Interface substitutions in a minibinder against a GCN5 family acetyltransferase

A loop threonine, offering both its hydroxyl and its backbone for hydrogen bonding, marks the binding site on this GCN5 family acetyltransferase from Armatimonadota. Leucines and charged residues on strands and loops make up much of the remainder. All structures and binding effects described here are computed predictions; none has been measured.

Target sequence: MSDAVVQKRKFSRLPIEAHSVIISTSRLTIRPWTFDDLEAFFAVYGDPKVMEPLLATAIGSLEEARERMAKNFQTAESYPPGLGFWAIERTEDARVVGSLILKPLPQDTRVEVGWHLGSAYWGNGYATEAGGAALRYGFETRGLGEIFAIVRAENEKSLAVCDRIGLKFLELTDRYHDLTLRLYGLTRDEWNISCSQSP

Starting binder, 78 residues: SEEKKREMLAEAKKLLAMVKAIHRDFAEGKLTNEETEAKLKDFIAKRKAFFKEFHKVEGAEKLLDEQDKVYIATKNML

Structure prediction before any mutation:
């Protein structure tokens, strides 16, 4: 049982028996979203700059953001244990800067990694740092055999992150979200090789 | 071949015009939600059939992405 989420939220009523996922990096703490994060969630997903590359409509109000969080929590109950849609918290000041995703692809058993950062936090390497940590966690802690990403060709920032964390382009696909997406992937064997050669 | 590539690019532009027309007709009140959903379903079927060959053509991703933008914008209005 991991209690790290409980340790960081003295005034939160988190179930002490809940199995919580926490991933730490030099600058980031990856943890579950909670309703205490509502304003941060709205700051990320209410921003058209964040949503436009995803071809999604920005959330229009705190009430809508709360409803979306509730739906996200309900959907997450169906994920295999240890997978999730998590908040990326900057450790030094506890600001939530975005989301980290490690969950099944739509209508698929293959696992995707993804990220969304509030536009104020772009240009600091946070997506690369969080994405790399998700790969390490997925391969080493969860024992996943392969991890994927799906990215629009026009989302150049996310494509660059895929490259930096070592995902390889596999194919162009129209299988997900009724969109044309680049499918990237990395196997655990490839990850193990790259770790022995990491600077 | 260059002729085949030119034909496929022309077909991609016809598909773009098709989904733009669906978007415009719905926005102007000429289509109901149900009619629009049916037309988008037909567009997607044609798009998927075309994707098999077109995604290999240089420049394909950008034209496919343009279609996707209009399609998703229309879906979001429903």
């Amino acid at each position: 049982m991991s209690d790290a989420v409980v340790q960081k939220r003295k005034f939160s009523r988190l179930p002490i028996e809940a199995h919580s996922v926490i991933i730490s990096t030099s600058r980031l703490t990856i943890r579950p979203w909670t309703f205490d994060d509502l304003e941060a969630f709205f700051a990320v997903y209410g921003d058209p700059k964040v949503m436009e590359p995803l071809l999604a409509t920005a959330i229009g109000s705190l009430e809508e953001a709360r409803e979306r969080m509730a739906k996200n929590f309900q959907t997450a109950e169906s994920y295999p244990p240890g997978l999730g849609f998590w908040a990326i918290e900057r450790t030094e000041d506890a600001r939530v800067v975005g989301s980290l995703i490690l969950k099944p692809l739509p209508q698929d058993t293959r696992v995707e990694v993804g990220w969304h950062l509030g536009s104020a936090y772009w240009g600091n390497g946070y997506a690369t740092e969080a994405g790399g940590a998700a790969l390490r966690y997925g391969f080493e802690t969860r024992g996943l055999g392969e991890i994927f990403a799906i990215v629009r060709a026009e989302n150049e920032k996310s494509l660059a992150v895929c490259d930096r964390i070592g995902l390889k382009f596999l194919e162009l696909t129209d299988r997900y979200h009724d969109l044309t997406l680049r499918l990237y992937g990395l196997t655990r064997d490839e990850w193990n090789i790259s770790c022995s050669q990491s600077p | 071949s260059e002729e085949k590539k030119r034909e496929m690019l022309a077909e991609a532009k016809k598909l773009l015009a098709m989904v733009k027309a669906i978007h415009r007709d719905f926005a102007e009140g000429k289509l109901t939600n149900e009619e629009t959903e049916a037309k988008l379903k037909d567009f997607i079927a044609k798009r998927k059939a075309f994707f098999k060959e077109f995604h290999k053509v240089e420049g394909a991703e950008k034209l496919l992405d343009e279609q996707d933008k209009v399609y998703i914008a229309t879906k979001n209005m429903l």

The binder meets the target through helices 2 and 3. Each trial makes substitutions in the current lead, initially the starting binder, and is compared with that lead.

Trial 1 makes D68L in helix 3, where the aspartate lies against target L179 and hydrogen bonds to the backbone of target T180. The variant ranks far lower and cannot be placed reliably on the target. Leucine is similar in size but cannot accept a hydrogen bond, so it probably leaves the target backbone without a partner.

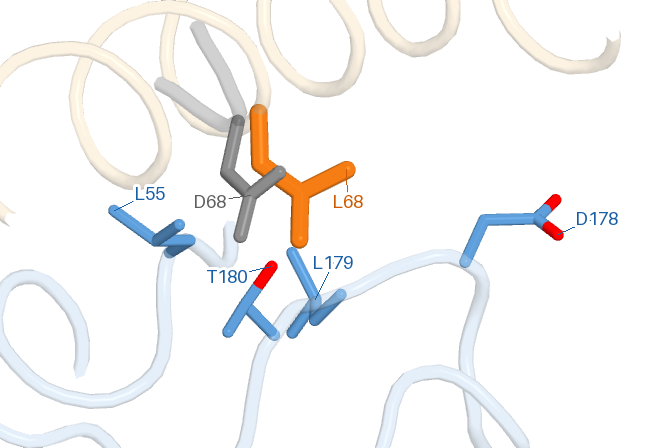
D68L overlaid on the earlier pose near target L55, D178, L179 and T180, with the old side chain gray, the new one orange and target residues blue. Only one of the repeated predictions is pictured each time, with dashes for its possible hydrogen bonds; the text counts only contacts that most of the models share.

In trial 2, K48Y replaces a helix 2 lysine that forms a salt bridge with target D174 and hydrogen bonds to its backbone. This is predicted to destabilize the complex greatly. No dependable binding geometry emerges, plausibly because a rigid, neutral ring cannot stand in for a flexible cation beside an acid.

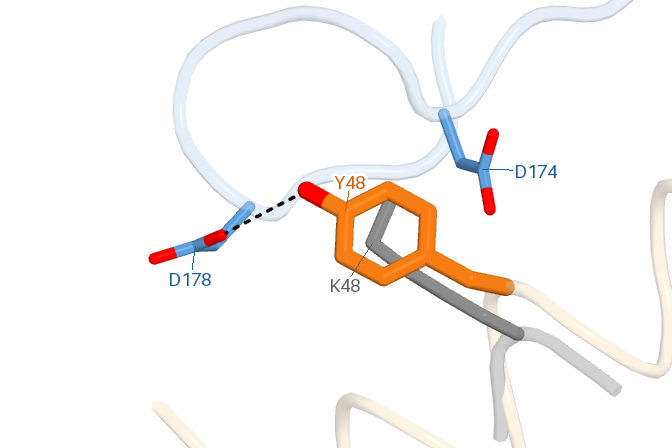
K48Y with target D174 and D178.

Trial 3 tests D65N in helix 3, whose aspartate pairs with target R152 but also presses against the like-charged target E154. The variant ranks higher and becomes the current lead. N65 only grazes target A153, E154 and T180, while binder K69 gains a salt bridge to E154. Relief of the repulsion appears to outweigh the lost ion pair.

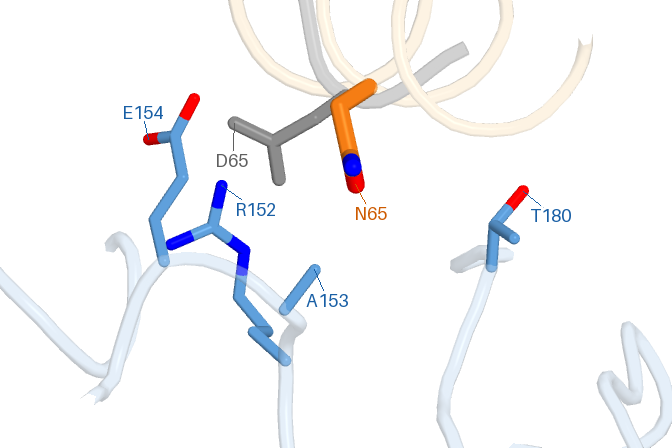
D65N with target R152, A153, E154 and T180.

Trial 4 introduces F51R in helix 2, where the phenyl ring rests across target L172, T173 and D174. Predicted binding is sharply diminished. The arginine contacts D174 and pairs with its charge, but leaves the two strand residues. Binder K48 also loses its backbone hydrogen bond, and binder Y71 its hold on target D178. The new salt bridge seems a poor exchange for nonpolar coverage of the strand.

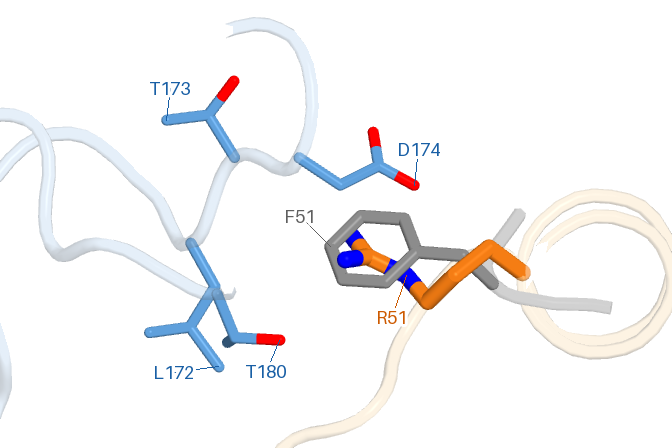
F51R with target L172, T173, D174 and T180.

Trial 5 combines K75R/N76L at the end of helix 3, where the lysine brushes target D178 and the asparagine hydrogen bonds to target T57. The pair ranks far lower, and its position on the target is uncertain. Loss of the polar group at 76 may contribute, but the two effects cannot be separated.

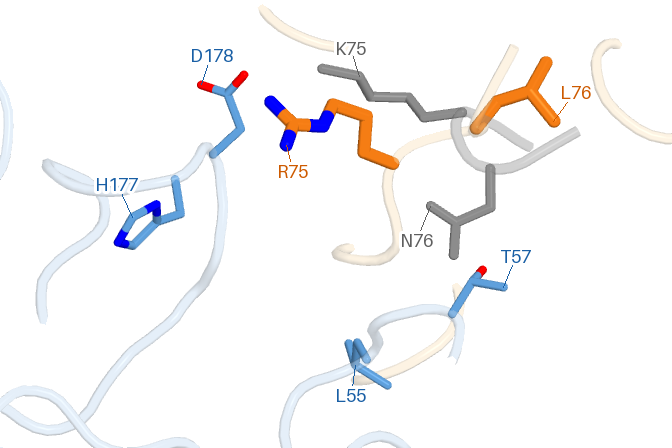
K75R/N76L overlaid on the earlier pose, with target L55, T57, H177 and D178.

In trial 6, L64K/Y71F alters a helix 3 leucine that touches target T180 and a tyrosine that leans on target D178 and hydrogen bonds to it. Together they are predicted to impair binding severely. The model gives no trustworthy contacts; a charge in place of the leucine, the missing hydroxyl, or both could be responsible.

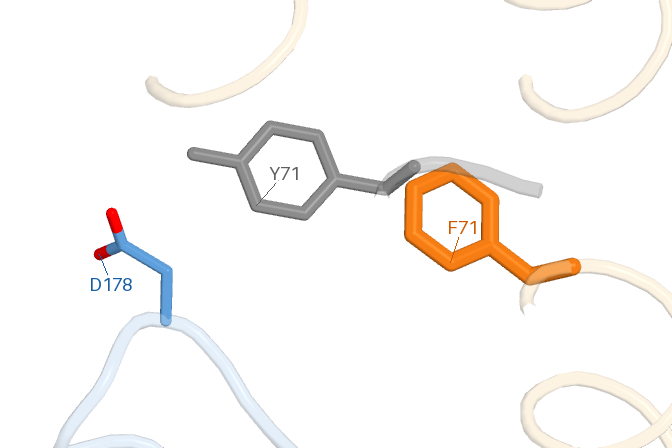
Y71F overlaid on the earlier pose, with target D178.

Trial 7 applies D68R/N76V to the aspartate at target L179 and T180 and the asparagine bonded to target T57. This variant ranks far lower, with no well-defined placement. Neither new side chain accepts hydrogen bonds, and arginine adds bulk and reverses the charge, so either substitution could be at fault.

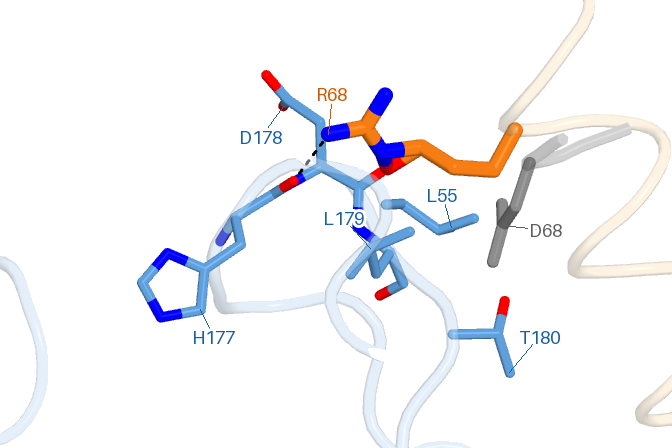
D68R with target L55, H177, D178, L179 and T180.

Trial 8 makes D68N, converting the acid beside target L179 and T180 to its amide. The substitution is predicted to diminish binding. N68 keeps the L179 contact and the backbone hydrogen bond, and both it and binder F51 now rest on T180. However, binder K69 leaves target L55, and binder N76 loses its bond to target T57. The retained backbone bond may explain why the penalty is smaller than with leucine, although the carboxylate apparently seats the helix better.

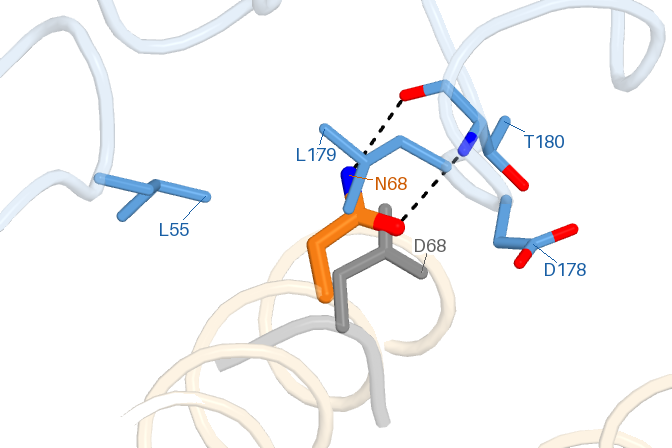
D68N with target L55, D178, L179 and T180.

In trial 9, R47M replaces the helix 2 arginine that hydrogen bonds to target T180. Strong destabilization of the complex is predicted, and the bound arrangement is unresolved. Methionine offers length without charge or hydrogen bond donors, which suggests that the polar tip of arginine is what matters.

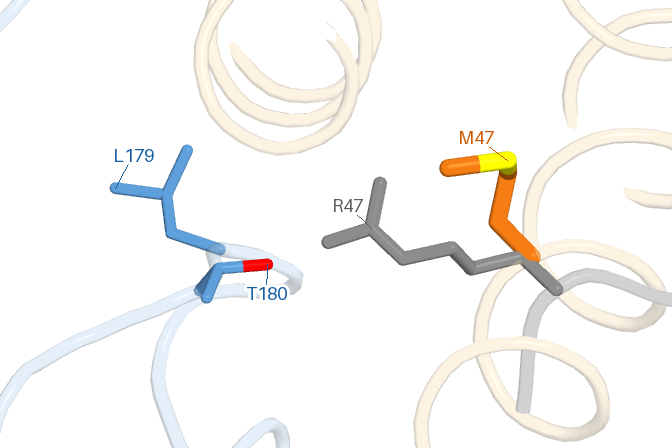
R47M overlaid on the earlier pose, with target L179 and T180.

Trial 10 tests Y71S at the tyrosine that touches and hydrogen bonds to target D178. It ranks far lower than the current lead. Contacts cannot be assigned with confidence, but serine lacks the ring and probably holds its hydroxyl too close to the helix to reach D178.

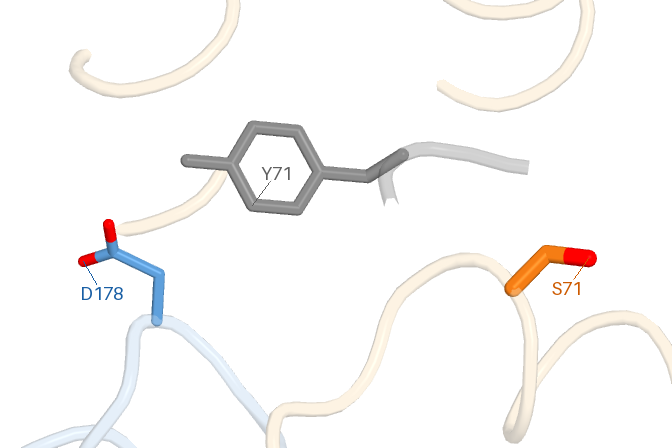
Y71S overlaid on the earlier pose, with target D178.

Trial 11 makes K48R/D68L, changing residues that hydrogen bond to the target backbone at D174 and T180, respectively. The combination is predicted to impair binding greatly and yields no reliable docked model. D68L was already very costly alone, so little can be inferred about arginine at 48.

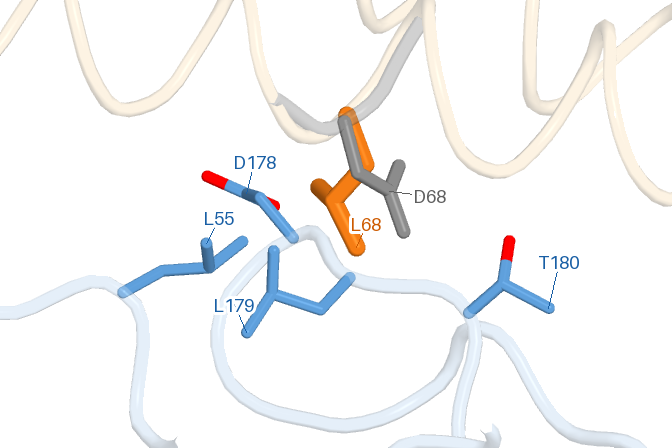
D68L overlaid on the earlier pose, with target L55, D178, L179 and T180.

Trial 12 introduces Q67M/I72M in helix 3. The glutamine has no persistent target contact, whereas the isoleucine sits against target L55 and L179. The pair is predicted to improve binding and joins D65N in the current lead. M72 touches both leucines, M67 makes no lasting contact, and binder N76 shifts its hydrogen bond from target T57 to the backbone of L55. A flexible methionine at 72 may fit the leucines better, though an indirect benefit from M67 cannot be excluded.

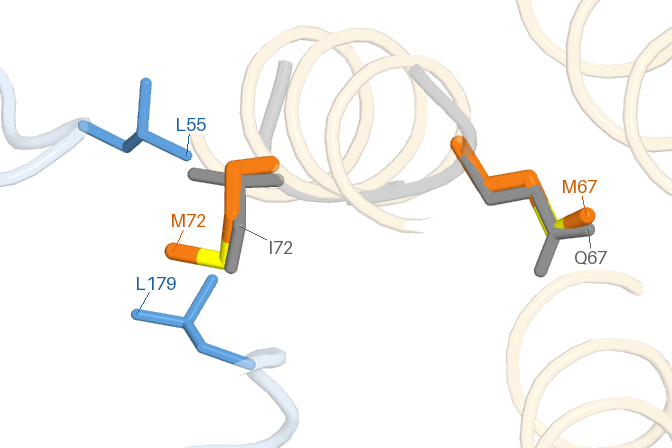
Q67M/I72M with target L55 and L179.

In trial 13, M72L exchanges the methionine lying against target L55 and L179. The result ranks far lower. Leucine touches the same residues, so the contacts do not explain the drop; its shorter, branched shape may simply fit less well.

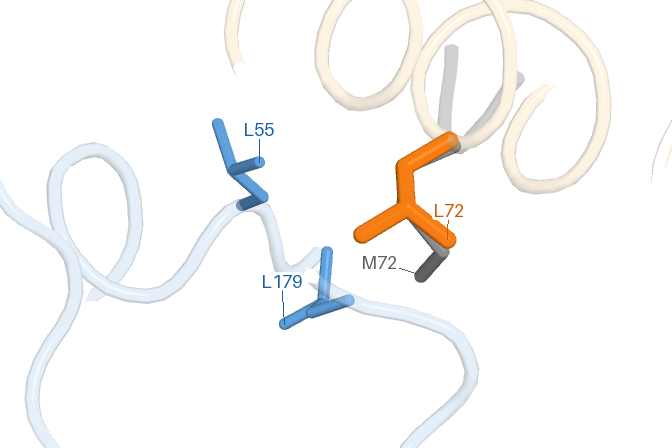
M72L with target L55 and L179.

Trial 14 makes D68L in the current lead, where the aspartate adjoins target L179 and now hydrogen bonds to both the backbone and side chain of target T180. The substitution is predicted to destabilize the complex severely. As before, no credible placement results, consistent with a continued need for an acceptor here.

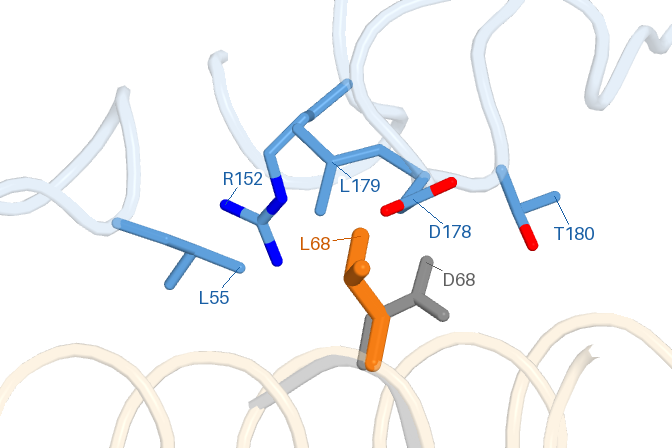
D68L overlaid on the earlier pose, with target L55, R152, D178, L179 and T180.

Trial 15 tests N76H at the asparagine bonded to the backbone of target L55. Predicted binding is essentially unchanged, and the current lead keeps N76. Histidine preserves that bond and adds one to target T57, suggesting that the helix end tolerates another polar residue without profiting from the extra bond.

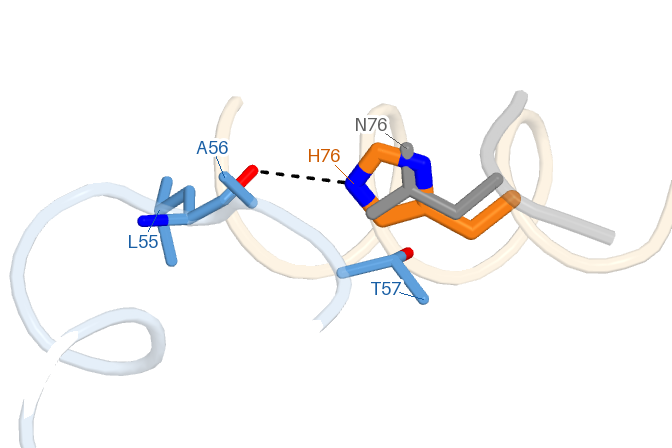
N76H with target L55, A56 and T57.

Trial 16 combines E61W/K75H in helix 3. The glutamate contacts target A153 and L172 and forms a salt bridge with target R182, while the lysine skims target D178. The variant ranks far lower. W61 lies against target A153 and E154, giving up L172 and R182, and H75 has no consistent contact. The lost salt bridge is a likely cause, although neither substitution is tested alone.

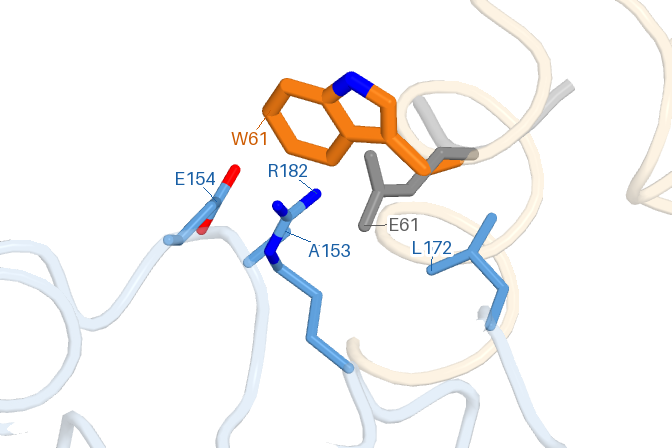
E61W with target A153, E154, L172 and R182.

The best design overall is the lead from trial 12, which carries D65N/Q67M/I72M and ranks far higher than the starting binder.

Final sequence: SEEKKREMLAEAKKLLAMVKAIHRDFAEGKLTNEETEAKLKDFIAKRKAFFKEFHKVEGAEKLLNEMDKVYMATKNML

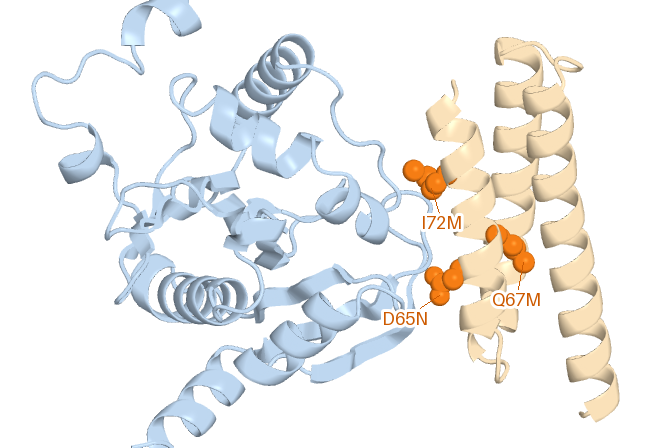
The final complex, with the target pale blue, the binder pale orange and side chains that differ from the start as orange spheres.

Against this target, the predictions favor a binder that grips the loop from D178 to T180 with specific polar groups: aspartate at 68 and arginine at 47 for target T180, and tyrosine at 71 for target D178. They also favor lysine at 48 near target D174 and D178, phenylalanine at 51 over target L172 and T173, and methionine at 72 against target L55 and L179. Neutral asparagine is preferred to aspartate at 65, beside target E154, and position 76 accepts asparagine or histidine. Support for binder E61, L64 and M67 is less direct, coming only from paired substitutions. The changes to avoid, as modelled, are removing the carboxylate at 68 or the positive charge at 47 or 48, replacing the rings at 51 and 71 with arginine and serine, respectively, and placing leucine at 72.